# Designing a minibinder against general secretion pathway protein G

The target was general secretion pathway protein G from Desulfobotulus, possibly a single domain of it.

Target sequence: MIDILQRLVLAAAVSGAIALNMDEIQGFYEETMTASQRVTAAGDLRSISIMLDYEFMQSGRYPSERNFERWLQQRFQENELRELNRDQWGNTYRYSTGPDRRSFVLASAGPDGEFDTEDDMIRTGP

Starting binder: SDAYEDLLENLEELEAAEAIFVAALKEKGLSDEEVRELSKSFRNSIGISEYAVKEAKEARDANQ

Co-folded model of the target and the binder:
């Protein structure tokens, strides 16, 4: 026979178990979002790097460091992305060119937003 | 030549990855709205890749 106090303790325990399940769902959501962002960030870097190579093939030079953000926006303006010049985490890309704009380095800092870390994703060209 | 094929490969890989991702989310019982929200990064990246493929195809065809 379970008395009223024991029933209240059981109800509190069940409520706590439900709350823990909600935390687990939010953890799954966050991990899933992170995984999708990493895959798509790699795809975005590959797409941008190939389009940079196309620009080089057509004009003999990569876009200048100063014009990269404008160049990126102009080429992808039909895409419905709000900030096409930012990576999947909302950070700007690091973009640099070699002498006479005949080479480039393109990097995303990754989830931590800090360059020169383990999370860096880097593409070079040609 | 190789650049256009690389763009097509990238697009195909993104589409395949999205299909696997969406299937996994549905297996977990997420709603259509939750799947759409979590898939937004894929839809954006696929859109970028489709535009890059379209532009590269037009450039290649213009040189025929």
């Amino acid at each position: 026979m379970i008395d009223i106090l024991q029933r209240l303790v059981l109800a509190a325990a069940v409520s706590g178990a439900i709350a823990l399940n909600m935390d687990e769902i939010q953890g799954f959501y966050e991990e899933t979002m992170t995984a999708s962002q990493r895959v798509t960030a790699a795809g975005d870097l590959r797409s941008i790097s190939i389009m940079l190579d196309y620009e080089f093939m057509q004009s003999g030079r990569y876009p200048s460091e100063r014009n990269f953000e404008r160049w990126l926006q102009q080429r992808f303006q039909e895409n419905e992305l709000r900030e096409l010049n930012r990576d999947q985490w909302g950070n700007t890309y690091r973009y640099s060119t070699g002498p006479d704009r005949r080479s480039f380095v393109l990097a995303s800092a990754g989830p931590d937003g800090e360059f020169d870390t383990e999370d860096d994703m880097i593409r070079t060209g040609p | 030549s190789d650049a256009y094929e690389d763009l097509l490969e990238n697009l195909e890989e993104l589409e395949a990855a999205e299909a696997i991702f969406v299937a996994a989310l549905k297996e977990k019982g997420l709603s259509d709205e939750e799947v759409r929200e979590l898939s937004k990064s894929f839809r954006n990246s696929i859109g970028i890749s489709e535009y890059a493929v379209k532009e590269a195809k037009e450039a290649r065809d213009a040189n025929q």

Nothing here was measured: every structure and outcome was a computed prediction.

## The face of the target helix

Step 1 made the binder substitutions N10D and F42T. N10 had hydrogen-bonded to target S47 and the G43 backbone, while F42 had rested on target S36, V39 and T40. The predicted effect was negative. D10 formed a salt bridge with target R46 but lost the hydrogen bonds, and T42 only grazed the surface. Either loss could have been responsible.

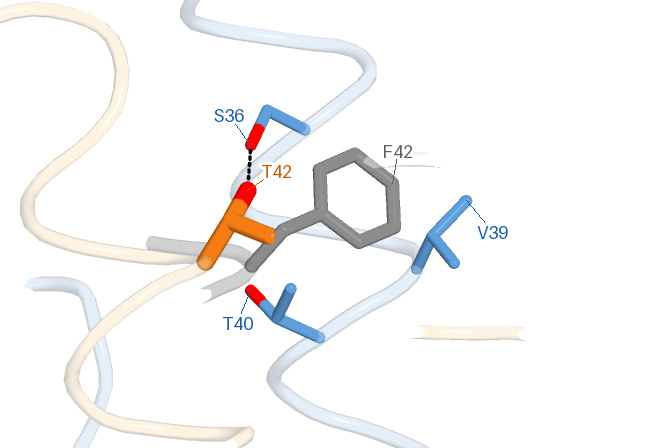
F42T beside target S36, V39 and T40, with the old side chain gray, the new one orange and target residues blue. Each close-up shows one of several predicted models, with close polar atoms joined by dashes; the text follows the consensus of the predictions, so the two can differ.

Step 2 introduced L30F and S49H. Binder L30 had lain against target F28, and S49 had hardly reached target S47. Predicted affinity stayed about level, so the starting design remained the current lead. F30 added target Y29, and H49 hydrogen-bonded to target S47 and the G43 backbone. Hydrogen bonds lost from binder S41 and S45 may have offset these gains.

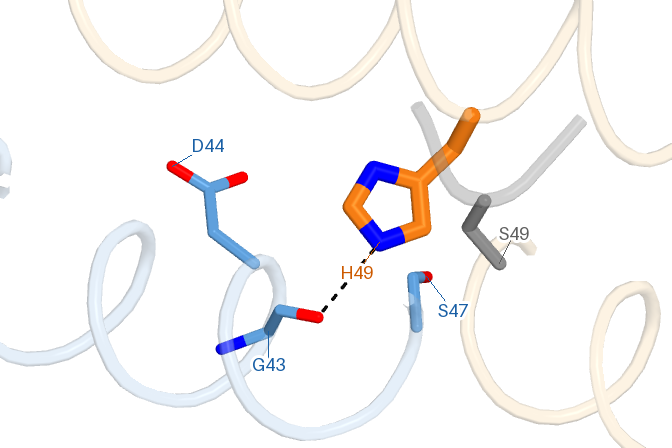
S49H with target G43, D44 and S47.

Step 3 paired E37D, at a position without steady target contact, with F42M, which replaced the ring lying on target S36, V39 and T40. The calculation strongly disfavored the variant and found no reliable binding pose. Flexible methionine may have been a poor stand-in for a flat ring, although aspartate could also have weakened the binder's helix.

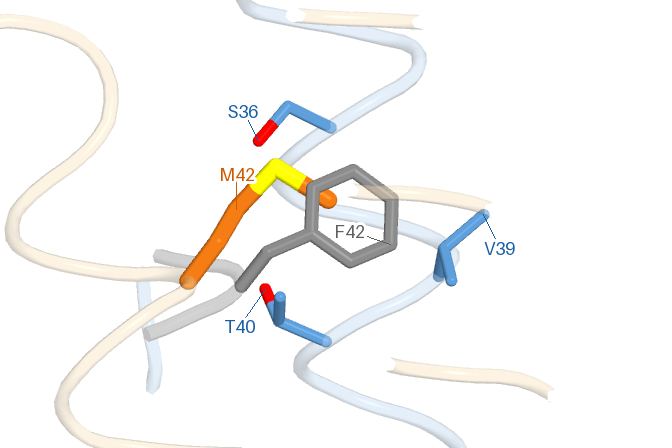
F42M with target S36, V39 and T40.

## Around target R46, I50 and F76

In step 4, L7W and E9Y replaced a leucine touching target I50 and a glutamate salt-bridged to target R46. This variant came out far behind in the prediction. With no trustworthy pose to inspect, crowding by tryptophan and loss of the charge pair were both plausible causes.

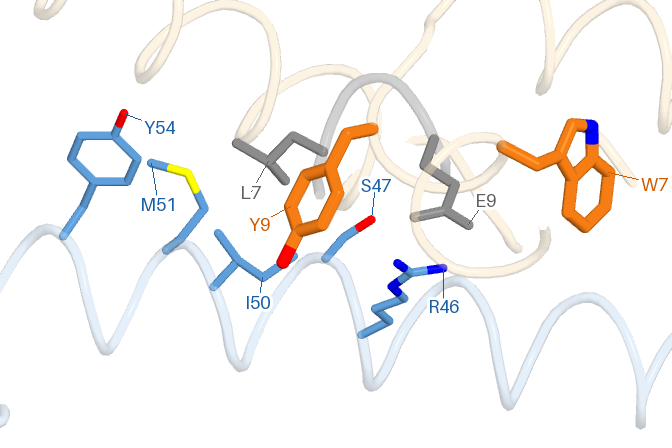
E9Y and L7W laid onto the earlier design's pose, near target R46, S47, I50, M51 and Y54.

Step 5 combined N10M with I48T. Binder N10 had bonded to target G43 and S47, and binder I48 had leaned on target F76. Predicted affinity fell sharply, and the binder could not be placed with confidence. Methionine lacked the amide's hydrogen-bonding groups, and threonine offered less nonpolar surface, so both sites probably suffered.

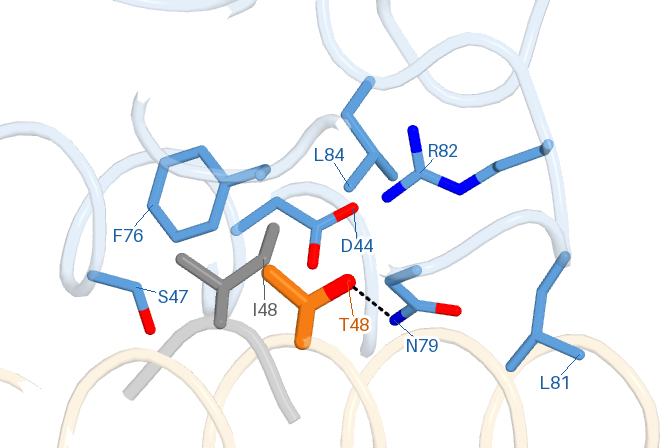
I48T amid target residues including D44, F76, L81 and L84.

Step 6 tested L14F and N44Q. Binder L14 had covered target G43; N44 had touched target L81 and made a backbone hydrogen bond to N79. The modelled interface deteriorated. F14 reached target T40 as well as G43, while Q44 exchanged its predecessor's contacts for target L84. The longer glutamine perhaps fitted poorly against this loop, but its effect was not isolated.

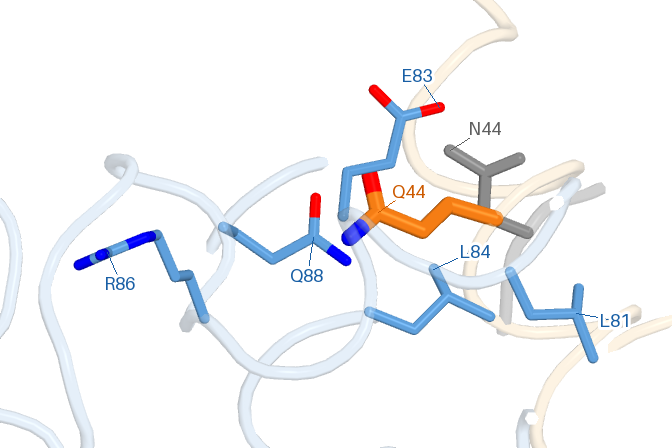
N44Q near target L81, L84 and Q88.

Step 7 brought back N10D, now with S45A. Besides the N10 bonds to target G43 and S47, this affected binder S45, which had hydrogen-bonded to target D44, Q88 and the T40 backbone. The predicted effect was strongly negative, with no dependable pose. Alanine had no hydroxyl, so the pair likely weakened polar anchors on both binder helices at once.

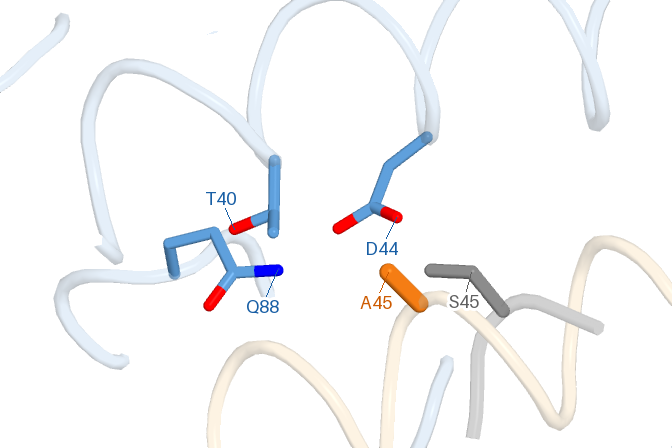
S45A with target T40, D44 and Q88.

Step 8 made L7F and A52E, at binder positions that had contacted target I50 and M51, respectively. The design finished far behind the current lead in the prediction, and its placement was uncertain. A charged glutamate may have been unwelcome against methionine, and the ring at position 7 may have been too bulky.

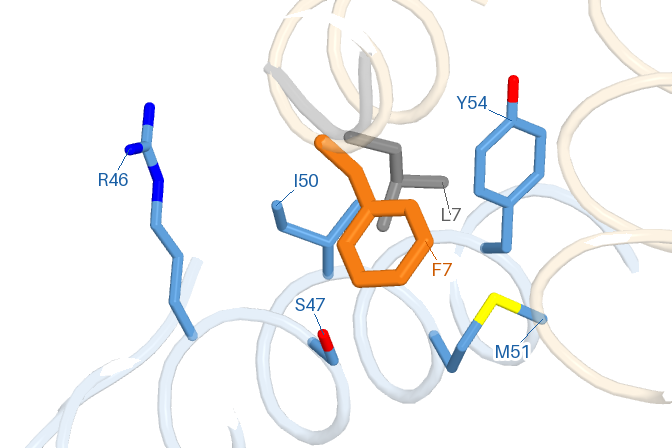
L7F laid onto the earlier design's pose, near target S47, I50, M51 and Y54.

## Nonpolar patches and the interface rim

Step 9 tried L7I and L38M. Binder L7 had sat against target I50, and L38 against target Y29 and M33. The calculation showed no real preference, and neither substitution was kept. I7 added target S47 and M38 added target T32, while binder S45 lost its bond to target Q88. Both patches seemed to tolerate similarly sized hydrophobic side chains.

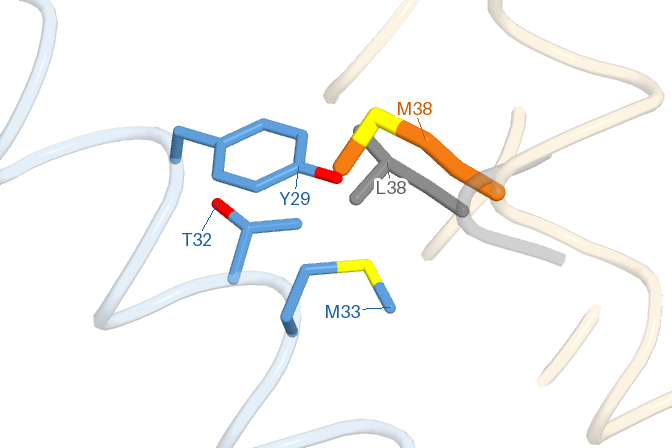
L38M with target Y29, T32 and M33.

Step 10 joined E13K to K28I. Binder E13 had formed a salt bridge with target R46, and K28 had lain along target F28. A steep fall in predicted affinity followed, and no convincing pose emerged. Placing lysine opposite arginine probably turned attraction into repulsion, though K28I may have contributed.

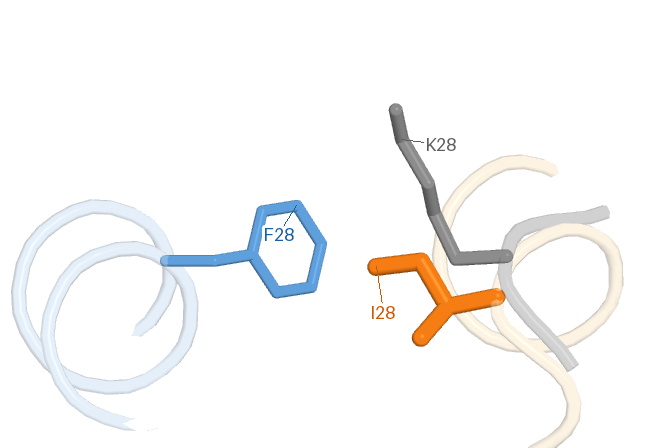
K28I laid onto the earlier design's pose, beside target F28.

Step 11 made D6E and N44S. Binder D6 had just brushed target R46 and I50, while N44 had met target N79 and L81. The modelled interface improved, and this design became the current lead, carrying both substitutions forward. E6 remained a marginal contact, but S44 hydrogen-bonded to target R82. A small polar residue may have suited the loop, and glutamate may have steadied the binder's helix; their contributions could not be separated.

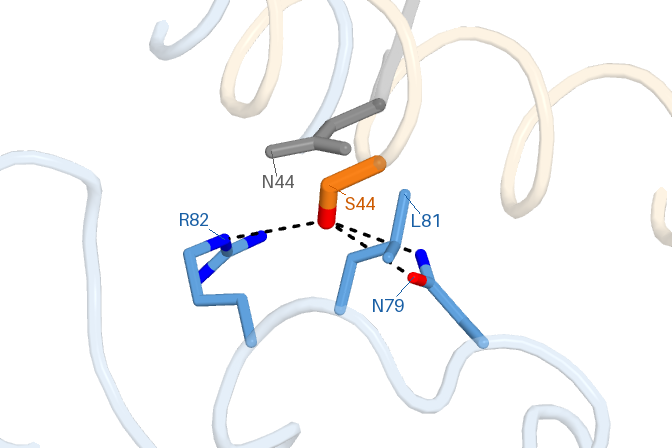
N44S with target N79, L81 and R82.

Step 12 combined L7W with R43E. Binder L7 had rested on target I50, and R43 had scarcely touched target L81. The variant was heavily disfavored by the calculation. W7 still met I50, but E43 had no steady partner. Binder I48 lost target F76, and binder A52 and E55 lost target M51, suggesting that the large ring had displaced the neighboring binder helix.

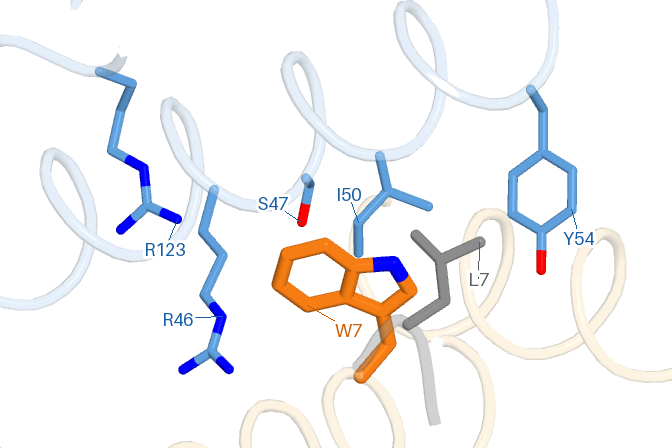
L7W near target R46, S47, I50 and Y54.

Step 13 introduced L14P and F42H, replacing the binder residues that covered target G43 and the S36, V39 and T40 patch. Predicted affinity fell a long way, leaving no credible pose. Proline likely disrupted the first helix, and histidine was more polar than the phenylalanine it replaced.

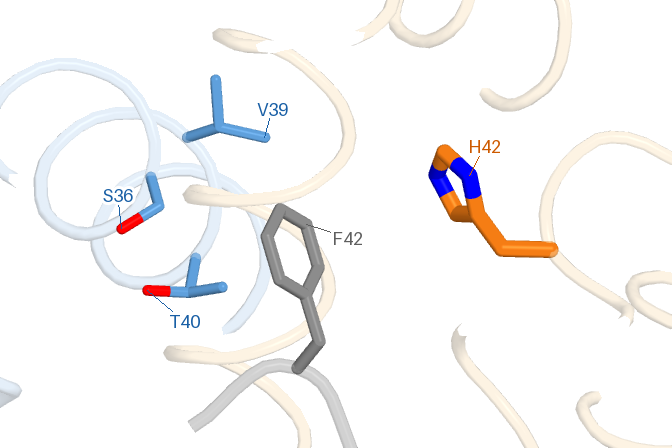
F42H laid onto the earlier design's pose, with target S36, V39 and T40.

Step 14 paired L7F with K28G, at the binder's contacts with target I50 and F28. The pair came out behind in the prediction. G28 made no lasting contact. F7 spread over target S47, I50 and M51, but binder A52 and E55 lost M51, as in step 12. This again suggested that a ring at position 7 gained contacts at its neighbors' expense.

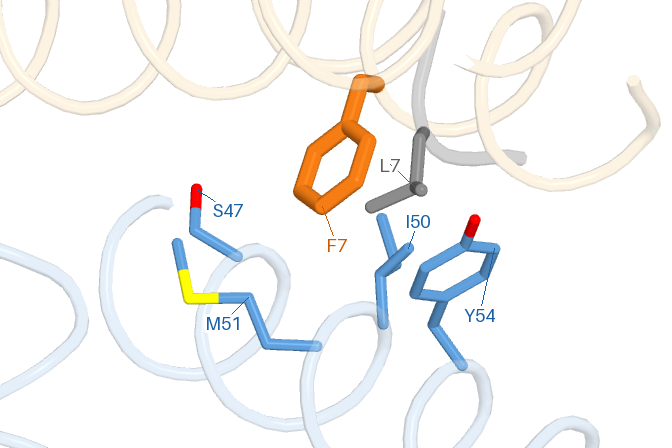
L7F with target S47, I50, M51 and Y54.

Step 15 tested E6W and R43F. Binder E6 had only skimmed target R46 and I50, and R43 had done likewise at target L81. The predicted effect was severely negative, and the pose was unreliable. The earlier, faint contacts did not explain so large a change.

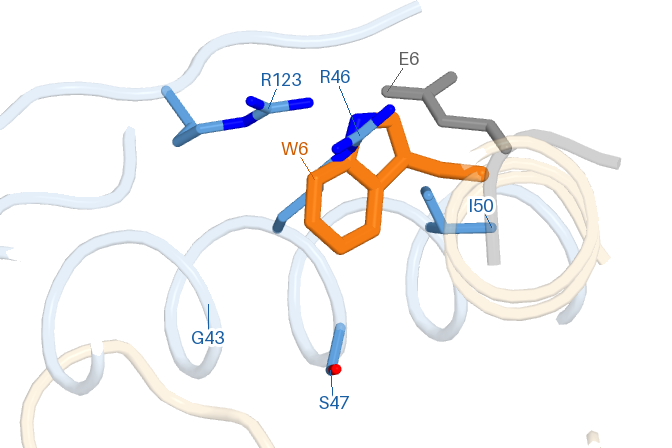
E6W laid onto the earlier design's pose, near target R46, S47 and I50.

## Between target D44 and F76

Step 16 made I48F and S49N. Binder I48 had contacted target F76, and S49 had been almost out of reach of target S47. Predicted affinity rose, and the variant became the current lead. F48 nestled against target D44, I48, F76 and L84, while N49 hydrogen-bonded to target D44 and S47. Some bonds elsewhere disappeared, including that between binder S44 and target R82. The ring probably filled a nonpolar hollow while the amide satisfied nearby polar groups, but neither was tested alone.

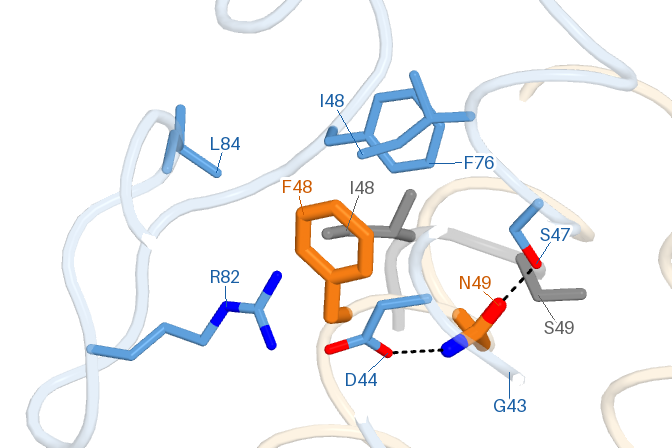
I48F and S49N with target residues including D44, S47, I48, F76 and L84.

## What the target wanted from a binder

The best design carried D6E, N44S, I48F and S49N. It came out far ahead of the start in the prediction, with a confidently modelled interface.

Final binder: SDAYEELLENLEELEAAEAIFVAALKEKGLSDEEVRELSKSFRSSIGFNEYAVKEAKEARDANQ

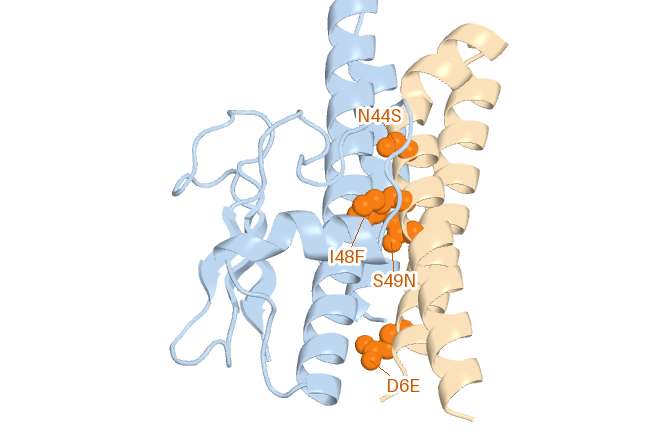
The final complex, with the target pale blue, the binder pale orange and side chains that differ from the start as orange spheres.

Because substitutions came in pairs, lessons about single positions remained inferences. The predictions favored phenylalanine at binder position 42, over target S36, V39 and T40, and at 48, beside target F76 and L84. Medium-sized hydrophobic residues suited position 7, against target I50, and position 38, against target Y29 and M33.

Between these patches, the calculation favored neutral hydrogen-bonding side chains: binder N10, S45 and N49, facing target G43, D44 and S47. It also favored keeping acidic E13 opposite target R46 and a small serine at binder position 44, by the target loop.

The predictions argued against aromatic rings at binder position 7, replacing N10 or F42, a positive charge facing target R46, a charge at binder position 52, and proline within the first helix. Extra contacts at one position did not ensure a better modelled interface, particularly when others were lost nearby.